Client: What is the target, and what are the starting sequences?

Consultant: It is a RelE/ParE-family toxin from Thalassospira, the toxin half of a bacterial toxin-antitoxin pair; the sequence may be only one domain of it.

Target: MVIWSDHALSQLGQIHRYISETAPHYARHVSDTIADKSETLADFSARGRIVPEIGNPQIREIAVFSWRLIYQTDSGQTVIIAILHQRQSFTLPPTDND
Starting antibody, heavy then light variable domain: VH: QVQLVQSGAEVKKPGSSVKVSCKASGGNINKLIISWVRQAPGQGLEWMGWILHILDRRNYAQKFQGRVIITADESSNTAYMELNSLKSEDTAVYYCAKDLQIGGYIIFLGRRRILDIWGQGTMVTVSS VL: DIVLTQTPLSLPVSLGDQASISCRSSQSLLDSDGDNYLHWYLQKPGQSPKLLIYKASNRFSGVPDRFSGSGSGTDFTLKISRVEAEDLGVYFCSQGNPGYGITFGAGTKLELK

Structure prediction before any mutation:
Amino acid sequence: MVIWSDHALSQLGQIHRYISETAPHYARHVSDTIADKSETLADFSARGRIVPEIGNPQIREIAVFSWRLIYQTDSGQTVIIAILHQRQSFTLPPTDND
Amino acid sequence: QVQLVQSGAEVKKPGSSVKVSCKASGGNINKLIISWVRQAPGQGLEWMGWILHILDRRNYAQKFQGRVIITADESSNTAYMELNSLKSEDTAVYYCAKDLQIGGYIIFLGRRRILDIWGQGTMVTVSS
Amino acid sequence: DIVLTQTPLSLPVSLGDQASISCRSSQSLLDSDGDNYLHWYLQKPGQSPKLLIYKASNRFSGVPDRFSGSGSGTDFTLKISRVEAEDLGVYFCSQGNPGYGITFGAGTKLELK
């Protein structure tokens, strides 16, 4: 089962809103594709590469368009923890601040 | 703990429309999947559709396609269901309900709907 | 659409009785993740439905352990080990696969003899 963190869902919403300003049909295509690709990680969680900034084998990424879909696997559960532009560096969110 | 509070009862004439509101507290409507379910007097439950507003996504039951419009407004933290071209058989209690969330803030985007918190219901009576 | 058939439609009981309610699905509700996506709700008189059991056998928060769910594939059962007055009302089974829409059984009214 693939679960989305609150942070990652907010980022997906921001991507959708940004594209919608000029291309609302394309915004829907992008957000749908990201959601669909995330669902494949339920069965193939090791398919993504290890996030190079982190180096933890449980924190991986796949590319979808120009975006990095960053996910964590733990105890058989896959959590989408971030979506960033390919030019952005990933840092782990503070765990004690929720 | 999310709570859903709905607008009051309405009496409508055939051919008119109704718009029922569902205000959330303890959660952000923008990040909730809200379903609408109705129950005619003495009858069972009938799903009408759902919305996930942050992605501008919605789905309608085929029976209601073309007559139902489900929307939400983030600033008022409120979801809405509008049913058009009302008939006497649309007389029912209309409920909003949210999907079960795992881990509090985690939105399950999967294809499975489990309705954990329900509004109190809104009676809509359609009569001449 | 996936049709859910509940039996019985009316179940008269005395307080303290064991009760058993059946739900049959027109298609398997066993998902590829190994879980059965069949849920049970209770609607007490004058109230909105409340979630009791999700994914066939998981009790929702605050649901007493006298409620248990079982079954797999197409055949599911809700059991109440000892009926209390607060358990009276209408029980609905439901499935929520978006590809087939959300559907409900017709309901089983649990009432005093």
């Amino acid at each position: 089962m693939v679960i989305w963190s609150d942070h990652a869902l907010s980022q997906l919403g921001q991507i959708h809103r940004y594209i919608s300003e000029t291309a609302p049909h394309y915004a829907r295509h992008v957000s749908d594709t990201i959601a669909d690709k995330s669902e494949t990680l339920a069965d193939f969680s090791a398919r993504g590469r290890i996030v190079p900034e982190i180096g933890n084998p449980q924190i991986r990424e796949i590319a979808v368009f120009s975006w990095r879909l960053i996910y964590q696997t733990d105890s058989g559960q896959t959590v989408i923890i971030a979506i960033l532009h390919q030019r952005q560096s990933f840092t782990l969110p503070p765990t004690d601040n929720d | 703990q999310v709570q859903l509070v709905q607008s009051g009862a309405e009496v409508k004439k055939p051919g008119s429309s109704v718009k029922v509101s569902c205000k959330a507290s303890g959660g952000n409507i923008n990040k909730l999947i809200i379903s609408w379910v109705r129950q005619a007097p003495g009858q069972g439950l009938e799903w009408m559709g759902w919305i996930l507003h942050i992605l501008d996504r919605r789905n309608y039951a085929q029976k209601f396609q073309g007559r139902v419009i489900i929307t939400a407004d983030e600033s008022s933290n409120t979801a809405y269901m509008e049913l058009n071209s009302l008939k006497s058989e649309d007389t029912a209690v209309y409920y909003c309900a949210k999907d079960l969330q795992i881990g509090g803030y985690i939105i399950f985007l999967g294809r499975r709907r489990i309705l954990d918190i329900w509004g109190q219901g809104t009676m809509v009576t359609v009569s001449s | 659409d996936i049709v859910l058939t509940q039996t019985p439609l009316s179940l008269p009981v005395s307080l303290g009785d064991q009760a058993s309610i059946s739900c049959r699905s027109s298609q398997s509700l066993l998902d590829s993740d190994g879980d059965n996506y069949l849920h049970w709700y209770l609607q007490k008189p004058g109230q909105s439905p409340k979630l009791l059991i999700y994914k066939a056998s998981n009790r929702f928060s605050g649901v007493p352990d006298r409620f248990s769910g079982s079954g797999s594939g197409t055949d599911f059962t809700l059991k109440i080990s000892r009926v209390e007055a607060e358990d009276l009302g209408v029980y609905f089974c439901s499935q929520g696969n978006p590809g087939y829409g959300i559907t409900f059984g017709a309901g089983t009214k649990l009432e005093l003899k």

Consultant: Residues are numbered sequentially along each chain, not by an antibody scheme. The site combines the target's first strand, including Met1, Ile3 and Trp4, with nearby helices. Greasy residues such as Leu9, Leu12 and Ala35 sit among acidic Asp6, Asp32, Asp36 and Glu39, with basic Arg28 close by. The structures and binding effects discussed here are all model predictions, and experiments could disagree. Each mutant is built on the parent sequence, meaning the best design so far.

Client: Take heavy L55M, in CDR-H2. What does the old residue do?

Consultant: Heavy Leu55 rests against the target's Leu12. The mutant is predicted to bind much worse, so the parent sequence stays. The model finds no reliable placement for Met55. Both side chains are greasy, so polarity doesn't explain the drop; methionine's greater flexibility may contribute.

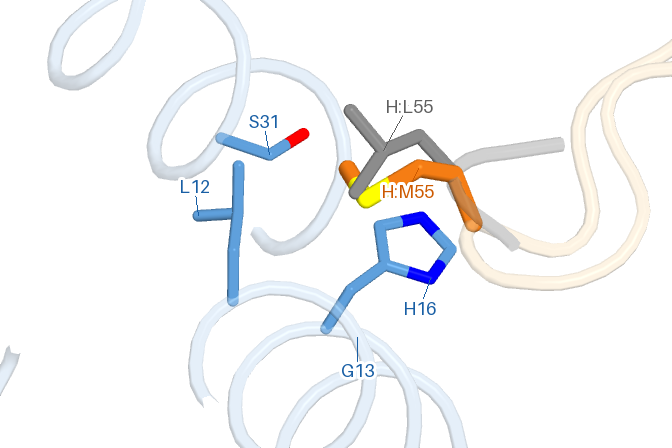
Close-up of heavy L55M, with the old side chain gray, the new one orange and target residues Leu12, Gly13, His16 and Ser31 blue. These views use one predicted model apiece and draw its polar contacts as dashes; the description keeps to bonds found in a majority of the models.

Client: And heavy R57N, also in CDR-H2?

Consultant: Heavy Arg57 forms a salt bridge with the target's Asp32. The predicted effect is neutral, and the parent sequence is kept. Asn57 leans on target Arg28 instead, while the backbones of heavy Leu55 and Asp56 gain hydrogen bonds to the target's helices. Heavy Arg111 loses its salt bridge with Glu39. Perhaps the new hydrogen bonds offset the lost charge pairs.

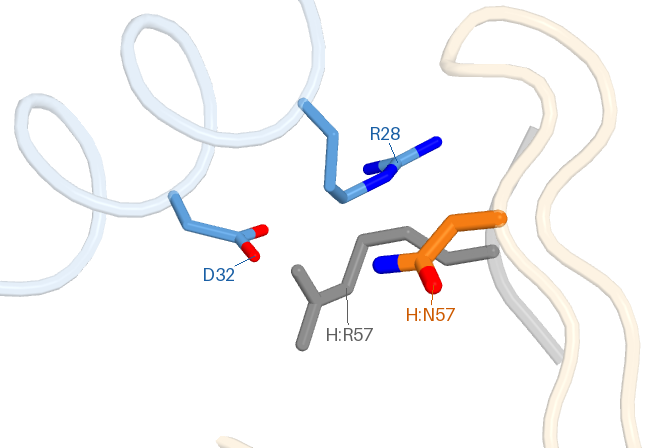
Close-up of heavy R57N beside target residues Arg28 and Asp32.

Client: What about heavy R57L together with heavy F108Y, the latter in CDR-H3?

Consultant: Arg57 still pairs with Asp32 in the parent sequence, and heavy Phe108 covers the target's Met1. This mutant is expected to be a far weaker binder and is dropped. Neither new side chain gets a trustworthy position. Greasy leucine suits the acidic Asp32 less well than polar asparagine does, which may matter, but the two replacements can't be separated.

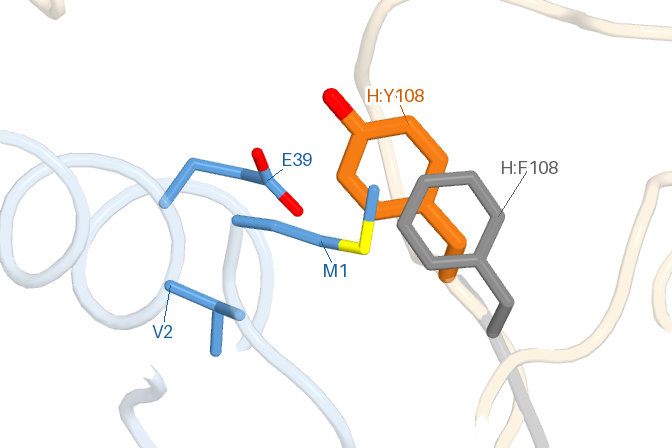
Close-up of heavy F108Y beside target residues Met1, Val2 and Glu39.

Client: Then heavy D56Q, in CDR-H2?

Consultant: Heavy Asp56 only grazes the target's His16. Even so, the predicted effect is strongly negative, and the parent sequence is unchanged. Gln56 has no dependable pose, so there are no new contacts to read. Glutamine lacks aspartate's negative charge, which probably suits a spot near His16 and Arg28.

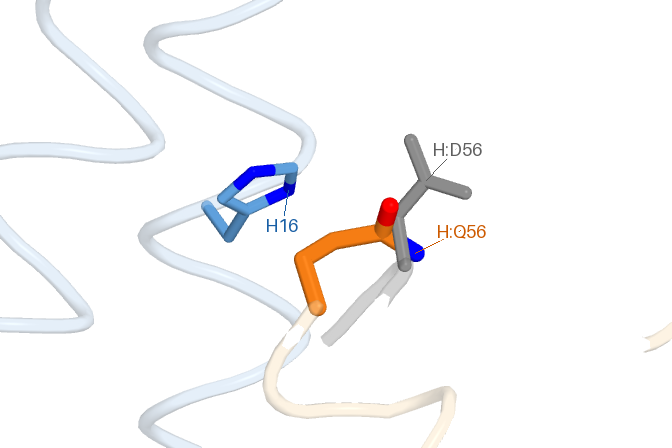
Close-up of heavy D56Q beside target residue His16.

Client: Consider heavy Y105R with heavy F108L, both in CDR-H3.

Consultant: Heavy Tyr105 has only slight contact with the target's Trp4 and Ser5, and Phe108 lies on Met1. The pair is predicted to bind better and becomes the new parent sequence. Arg105 now reaches Ile3, Trp4, Ser5 and Val79 and forms a salt bridge with Asp96. Leu108 moves onto Trp4 and Ala35. The added charge pair is a plausible reason, though the replacements arrive together and the share of each is unknown. Heavy Arg111 loses its bridge to Glu39 here.

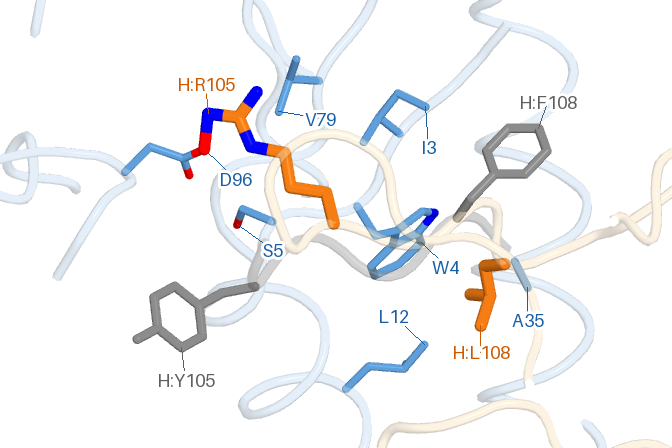
Close-up of heavy Y105R and F108L, with the old binder laid onto the new pose, beside target residues Ile3, Trp4, Ser5, Leu12, Ala35, Val79 and Asp96.

Client: How about heavy K31H, in CDR-H1, with heavy L109Y, in CDR-H3?

Consultant: Heavy Lys31 has a salt bridge with the target's Asp6, a hydrogen bond to Ser10 and contact with Leu9. Heavy Leu109 lies against Ala35 and Glu39. The mutant is expected to be a weaker binder, so it isn't carried forward. His31 keeps its neighbours but not the salt bridge, and Tyr109 keeps only Ala35. Histidine's weaker positive charge could explain part of the loss, but tyrosine's share is unresolved.

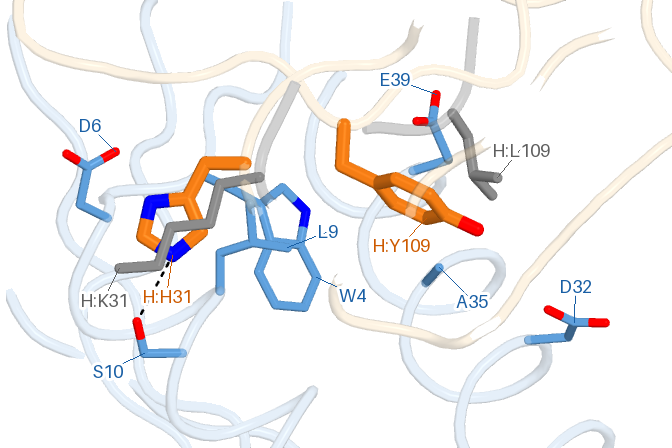
Close-up of heavy K31H and L109Y beside target residues Trp4, Asp6, Leu9, Ser10, Asp32, Ala35 and Glu39.

Client: And heavy I54S, in CDR-H2, with heavy R105T?

Consultant: Heavy Ile54 sits on the target's Leu9 and Gly13, while Arg105 holds its strand contacts and the bridge to Asp96. Together, these replacements are predicted to bind much worse, and the parent sequence stands. Neither Ser54 nor Thr105 is placed with confidence. One swaps a greasy side chain for a small polar one and the other removes a positive charge; either could be to blame.

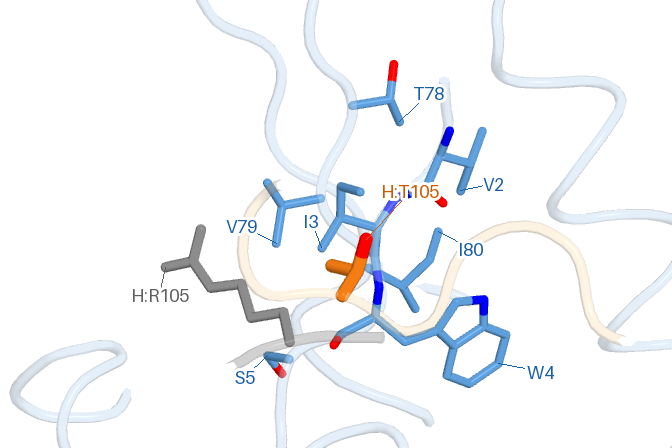
Close-up of heavy R105T laid onto the earlier design's pose, beside target residues Val2, Ile3, Trp4, Ser5, Thr78, Val79 and Ile80.

Client: What does heavy I106Y do, in CDR-H3?

Consultant: Heavy Ile106 pairs backbone to backbone with the target's Trp4 and touches Leu9. The predicted effect is positive, and Tyr106 joins the parent sequence. Its ring covers Ile3, Ser5 and Val79, while the backbone pairing with Trp4 passes to heavy Ile107. Tyrosine's larger aromatic surface likely helps on this mostly greasy strand.

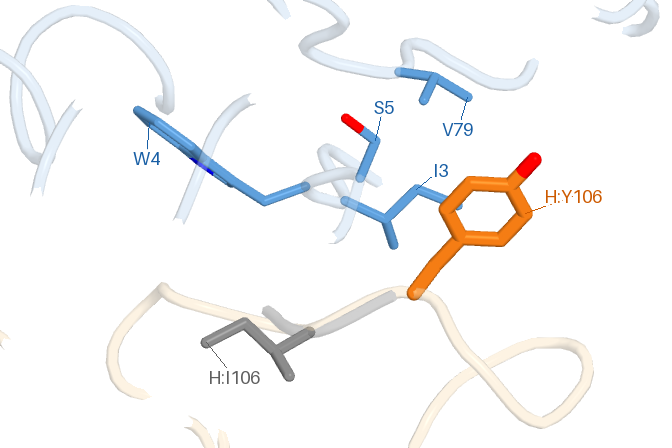
Close-up of heavy I106Y, with the old binder laid onto the new pose, beside target residues Ile3, Trp4, Ser5 and Val79.

Client: Could heavy L55M work alongside heavy Y106L?

Consultant: Leu55 touches the target's Leu12, and its backbone bonds to His16. Tyr106 has its strand contacts. The double mutant is predicted to be a far weaker binder, and the parent sequence remains. Met55 does have a pose this time, touching Trp4, Leu9, Leu12 and Ala35, while Leu106 keeps Ile3 and Ser5 but loses Val79. Heavy Arg57 shifts its salt bridge from Asp32 to Glu39. The extra methionine contacts don't explain the drop; a disturbed arrangement around it might.

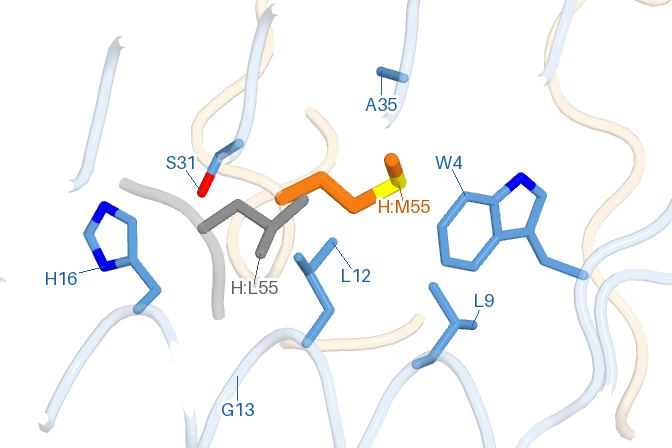
Close-up of heavy L55M beside target residues Trp4, Leu9, Leu12, Gly13, His16, Ser31 and Ala35.

Client: Next, heavy G103E with heavy L108G, both in CDR-H3.

Consultant: Heavy Gly103 has no lasting contact with the target, and Leu108 lies on Met1. The combination is predicted to bind better, so both replacements are carried forward. Glu103 still makes no steady contact, and Gly108 only brushes Val2 and Glu39. Tyr106 gains contact and backbone pairing with Trp4, though it leaves Ile3. Glycine's small size may let the loop settle closer, but the effect of Glu103 can't be ruled out.

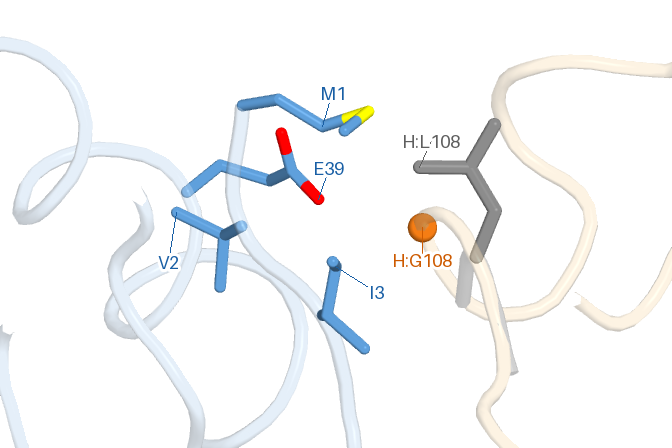
Close-up of heavy L108G beside target residues Met1, Val2, Ile3 and Glu39.

Client: Try heavy D56K, in CDR-H2, plus heavy I107P, in CDR-H3.

Consultant: In this parent sequence Asp56 forms a salt bridge with the target's Arg28, and Ile107 covers Met1. The predicted effect is strongly negative, and neither replacement is kept. Lys56 touches His16 instead, Pro107 stays on Met1, and heavy Arg111 loses its salt bridge with Asp36. Putting a positive charge near Arg28 is a likely problem, though proline may also do harm.

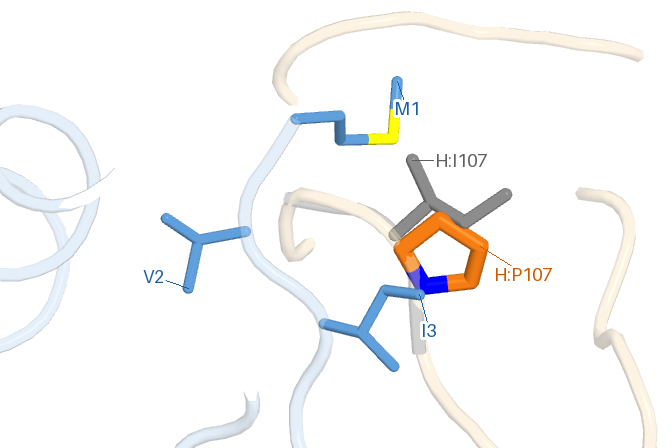
Close-up of heavy I107P beside target residues Met1, Val2 and Ile3.

Client: What of heavy G104S and heavy G108E, in CDR-H3?

Consultant: Heavy Gly104 barely meets the target's Asp6, and Gly108 brushes Val2 and Glu39. This mutant is expected to bind far worse; the parent sequence is retained. Ser104 makes no steady contact and Glu108 lies on Met1. The salt bridge from Asp56 to Arg28 disappears. A charged side chain on greasy Met1 is a poor match, which may contribute, but serine's part isn't isolated.

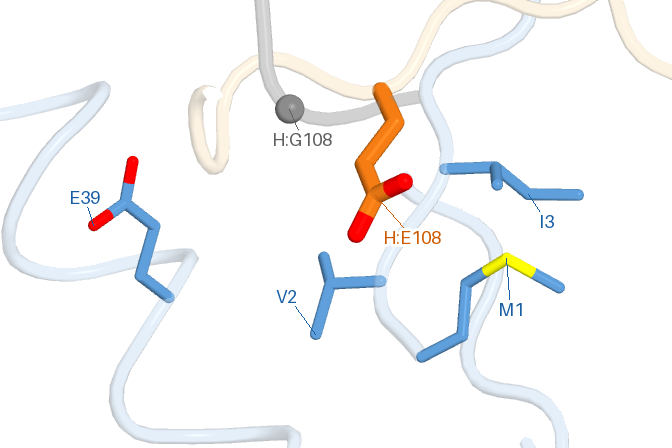
Close-up of heavy G108E beside target residues Met1, Val2, Ile3 and Glu39.

Client: Does heavy I33A, in CDR-H1, matter?

Consultant: Heavy Ile33 has no steady contact with the target. The mutant is nonetheless predicted to bind better, and Ala33 enters the parent sequence. Alanine makes no contact either. Elsewhere, light Lys55 now touches Met1 and heavy Arg57 lies on Arg28 despite their like charges, while Leu55 leaves Leu9 and Tyr106 leaves Trp4. These mixed shifts don't explain the gain; any benefit from the smaller side chain must be indirect.

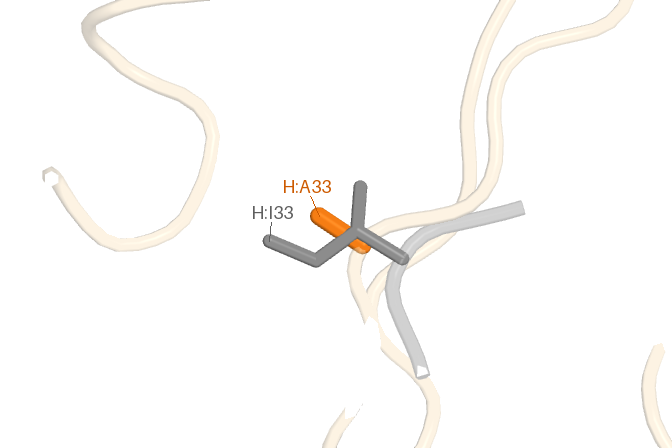
Close-up of heavy I33A, where no target residue is close enough to be drawn.

Client: And heavy I107L with light Y37R, in CDR-L1?

Consultant: Ile107 covers the target's Met1 and Ile3, and light Tyr37 skims Met1. The pair is predicted to bind worse, so the parent sequence holds. Leu107 keeps Met1 but loses Ile3, Arg37 finds no steady partner, and light Lys55 lets go of Met1. Less greasy contact is the likely reason, with the two replacements' shares unresolved.

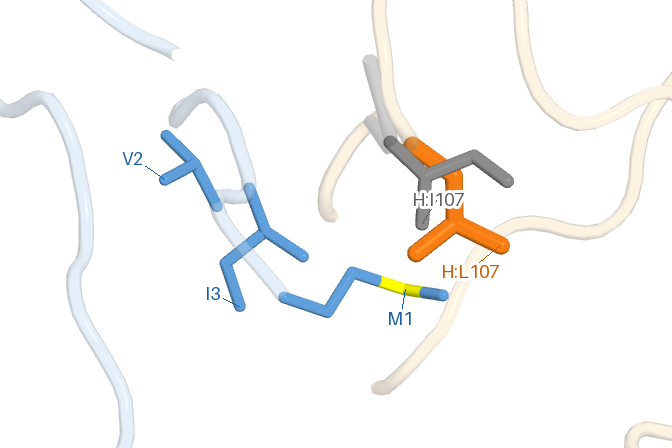
Close-up of heavy I107L beside target residues Met1, Val2 and Ile3.

Client: How does heavy G108K fare?

Consultant: Gly108 pairs backbone to backbone with the target's Val2. The lysine mutant is expected to be a much weaker binder and is set aside. Lys108 has no reliable pose. A long charged side chain probably fits badly beside Met1 and Val2, even with acidic Glu39 nearby.

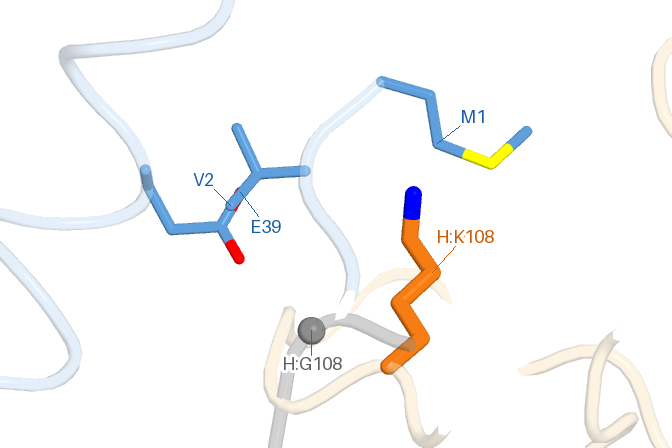
Close-up of heavy G108K beside target residues Met1, Val2 and Glu39.

Client: Finally for CDR-H3, heavy R112F with heavy I114S?

Consultant: Heavy Arg112 forms a salt bridge with the target's Glu39; heavy Ile114 has no steady contact. The predicted effect is strongly negative, and the parent sequence is unchanged. Phe112 turns to Met1, Ser114 touches nothing lasting, and Arg57 leaves Arg28. Losing the charge pair with Glu39 is a reasonable explanation, though Ser114 could also contribute.

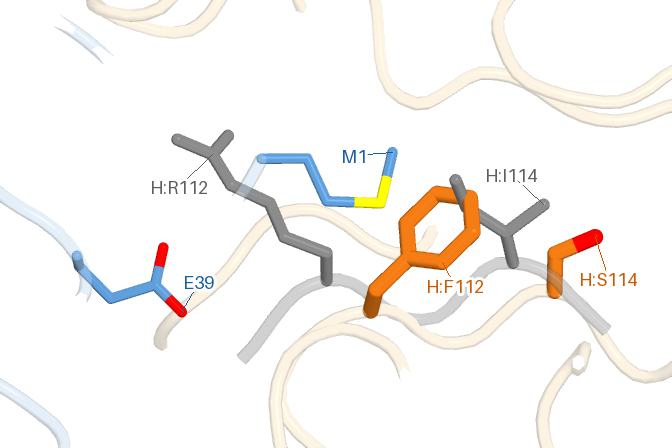
Close-up of heavy R112F and I114S beside target residues Met1 and Glu39.

Client: Which design is the overall best?

Consultant: It is the parent sequence carrying heavy I33A, G103E, Y105R, I106Y and F108G, predicted to bind far better than the start.

Final antibody, heavy then light variable domain: VH: QVQLVQSGAEVKKPGSSVKVSCKASGGNINKLAISWVRQAPGQGLEWMGWILHILDRRNYAQKFQGRVIITADESSNTAYMELNSLKSEDTAVYYCAKDLQIEGRYIGLGRRRILDIWGQGTMVTVSS VL: DIVLTQTPLSLPVSLGDQASISCRSSQSLLDSDGDNYLHWYLQKPGQSPKLLIYKASNRFSGVPDRFSGSGSGTDFTLKISRVEAEDLGVYFCSQGNPGYGITFGAGTKLELK

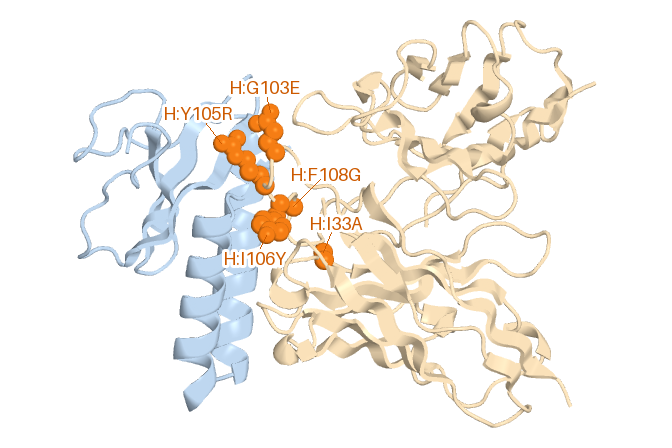
The whole final complex, with the target pale blue, the binder pale orange and the side chains that differ from the start shown as orange spheres.

Client: So what does this target want from a binder?

Consultant: The predictions favor greasy side chains over its greasy patches and charges matched to their surroundings. In CDR-H2, keep Leu55 by Leu12 and His16: methionine fails alone and in a pair. Keep Asp56 by Arg28, since losing its negative charge is costly. Ile54 suits Leu9 and Gly13, though serine was tried only in a pair. Arg57 pairs with Asp32, yet asparagine does about as well.

In CDR-H1, Lys31 suits Asp6, and small Ala33 helps without touching the target. In CDR-H3, Tyr106 is favored over isoleucine on the Trp4 strand. Arg105 finds an acidic partner, Asp74 in the final model rather than Asp96, and Arg112 pairs with Glu39. Ile107 covers Met1 and Ile3; its leucine and proline replacements fare worse, but only in pairs. At 108, glycine pairs with Val2; phenylalanine and leucine are workable in earlier parent sequences, while lysine, and glutamate in a pair, look poor.

Avoid positive charge at 56 and long charged side chains at 108. And don't judge by contacts alone: Met55 gains some and is still predicted to bind worse.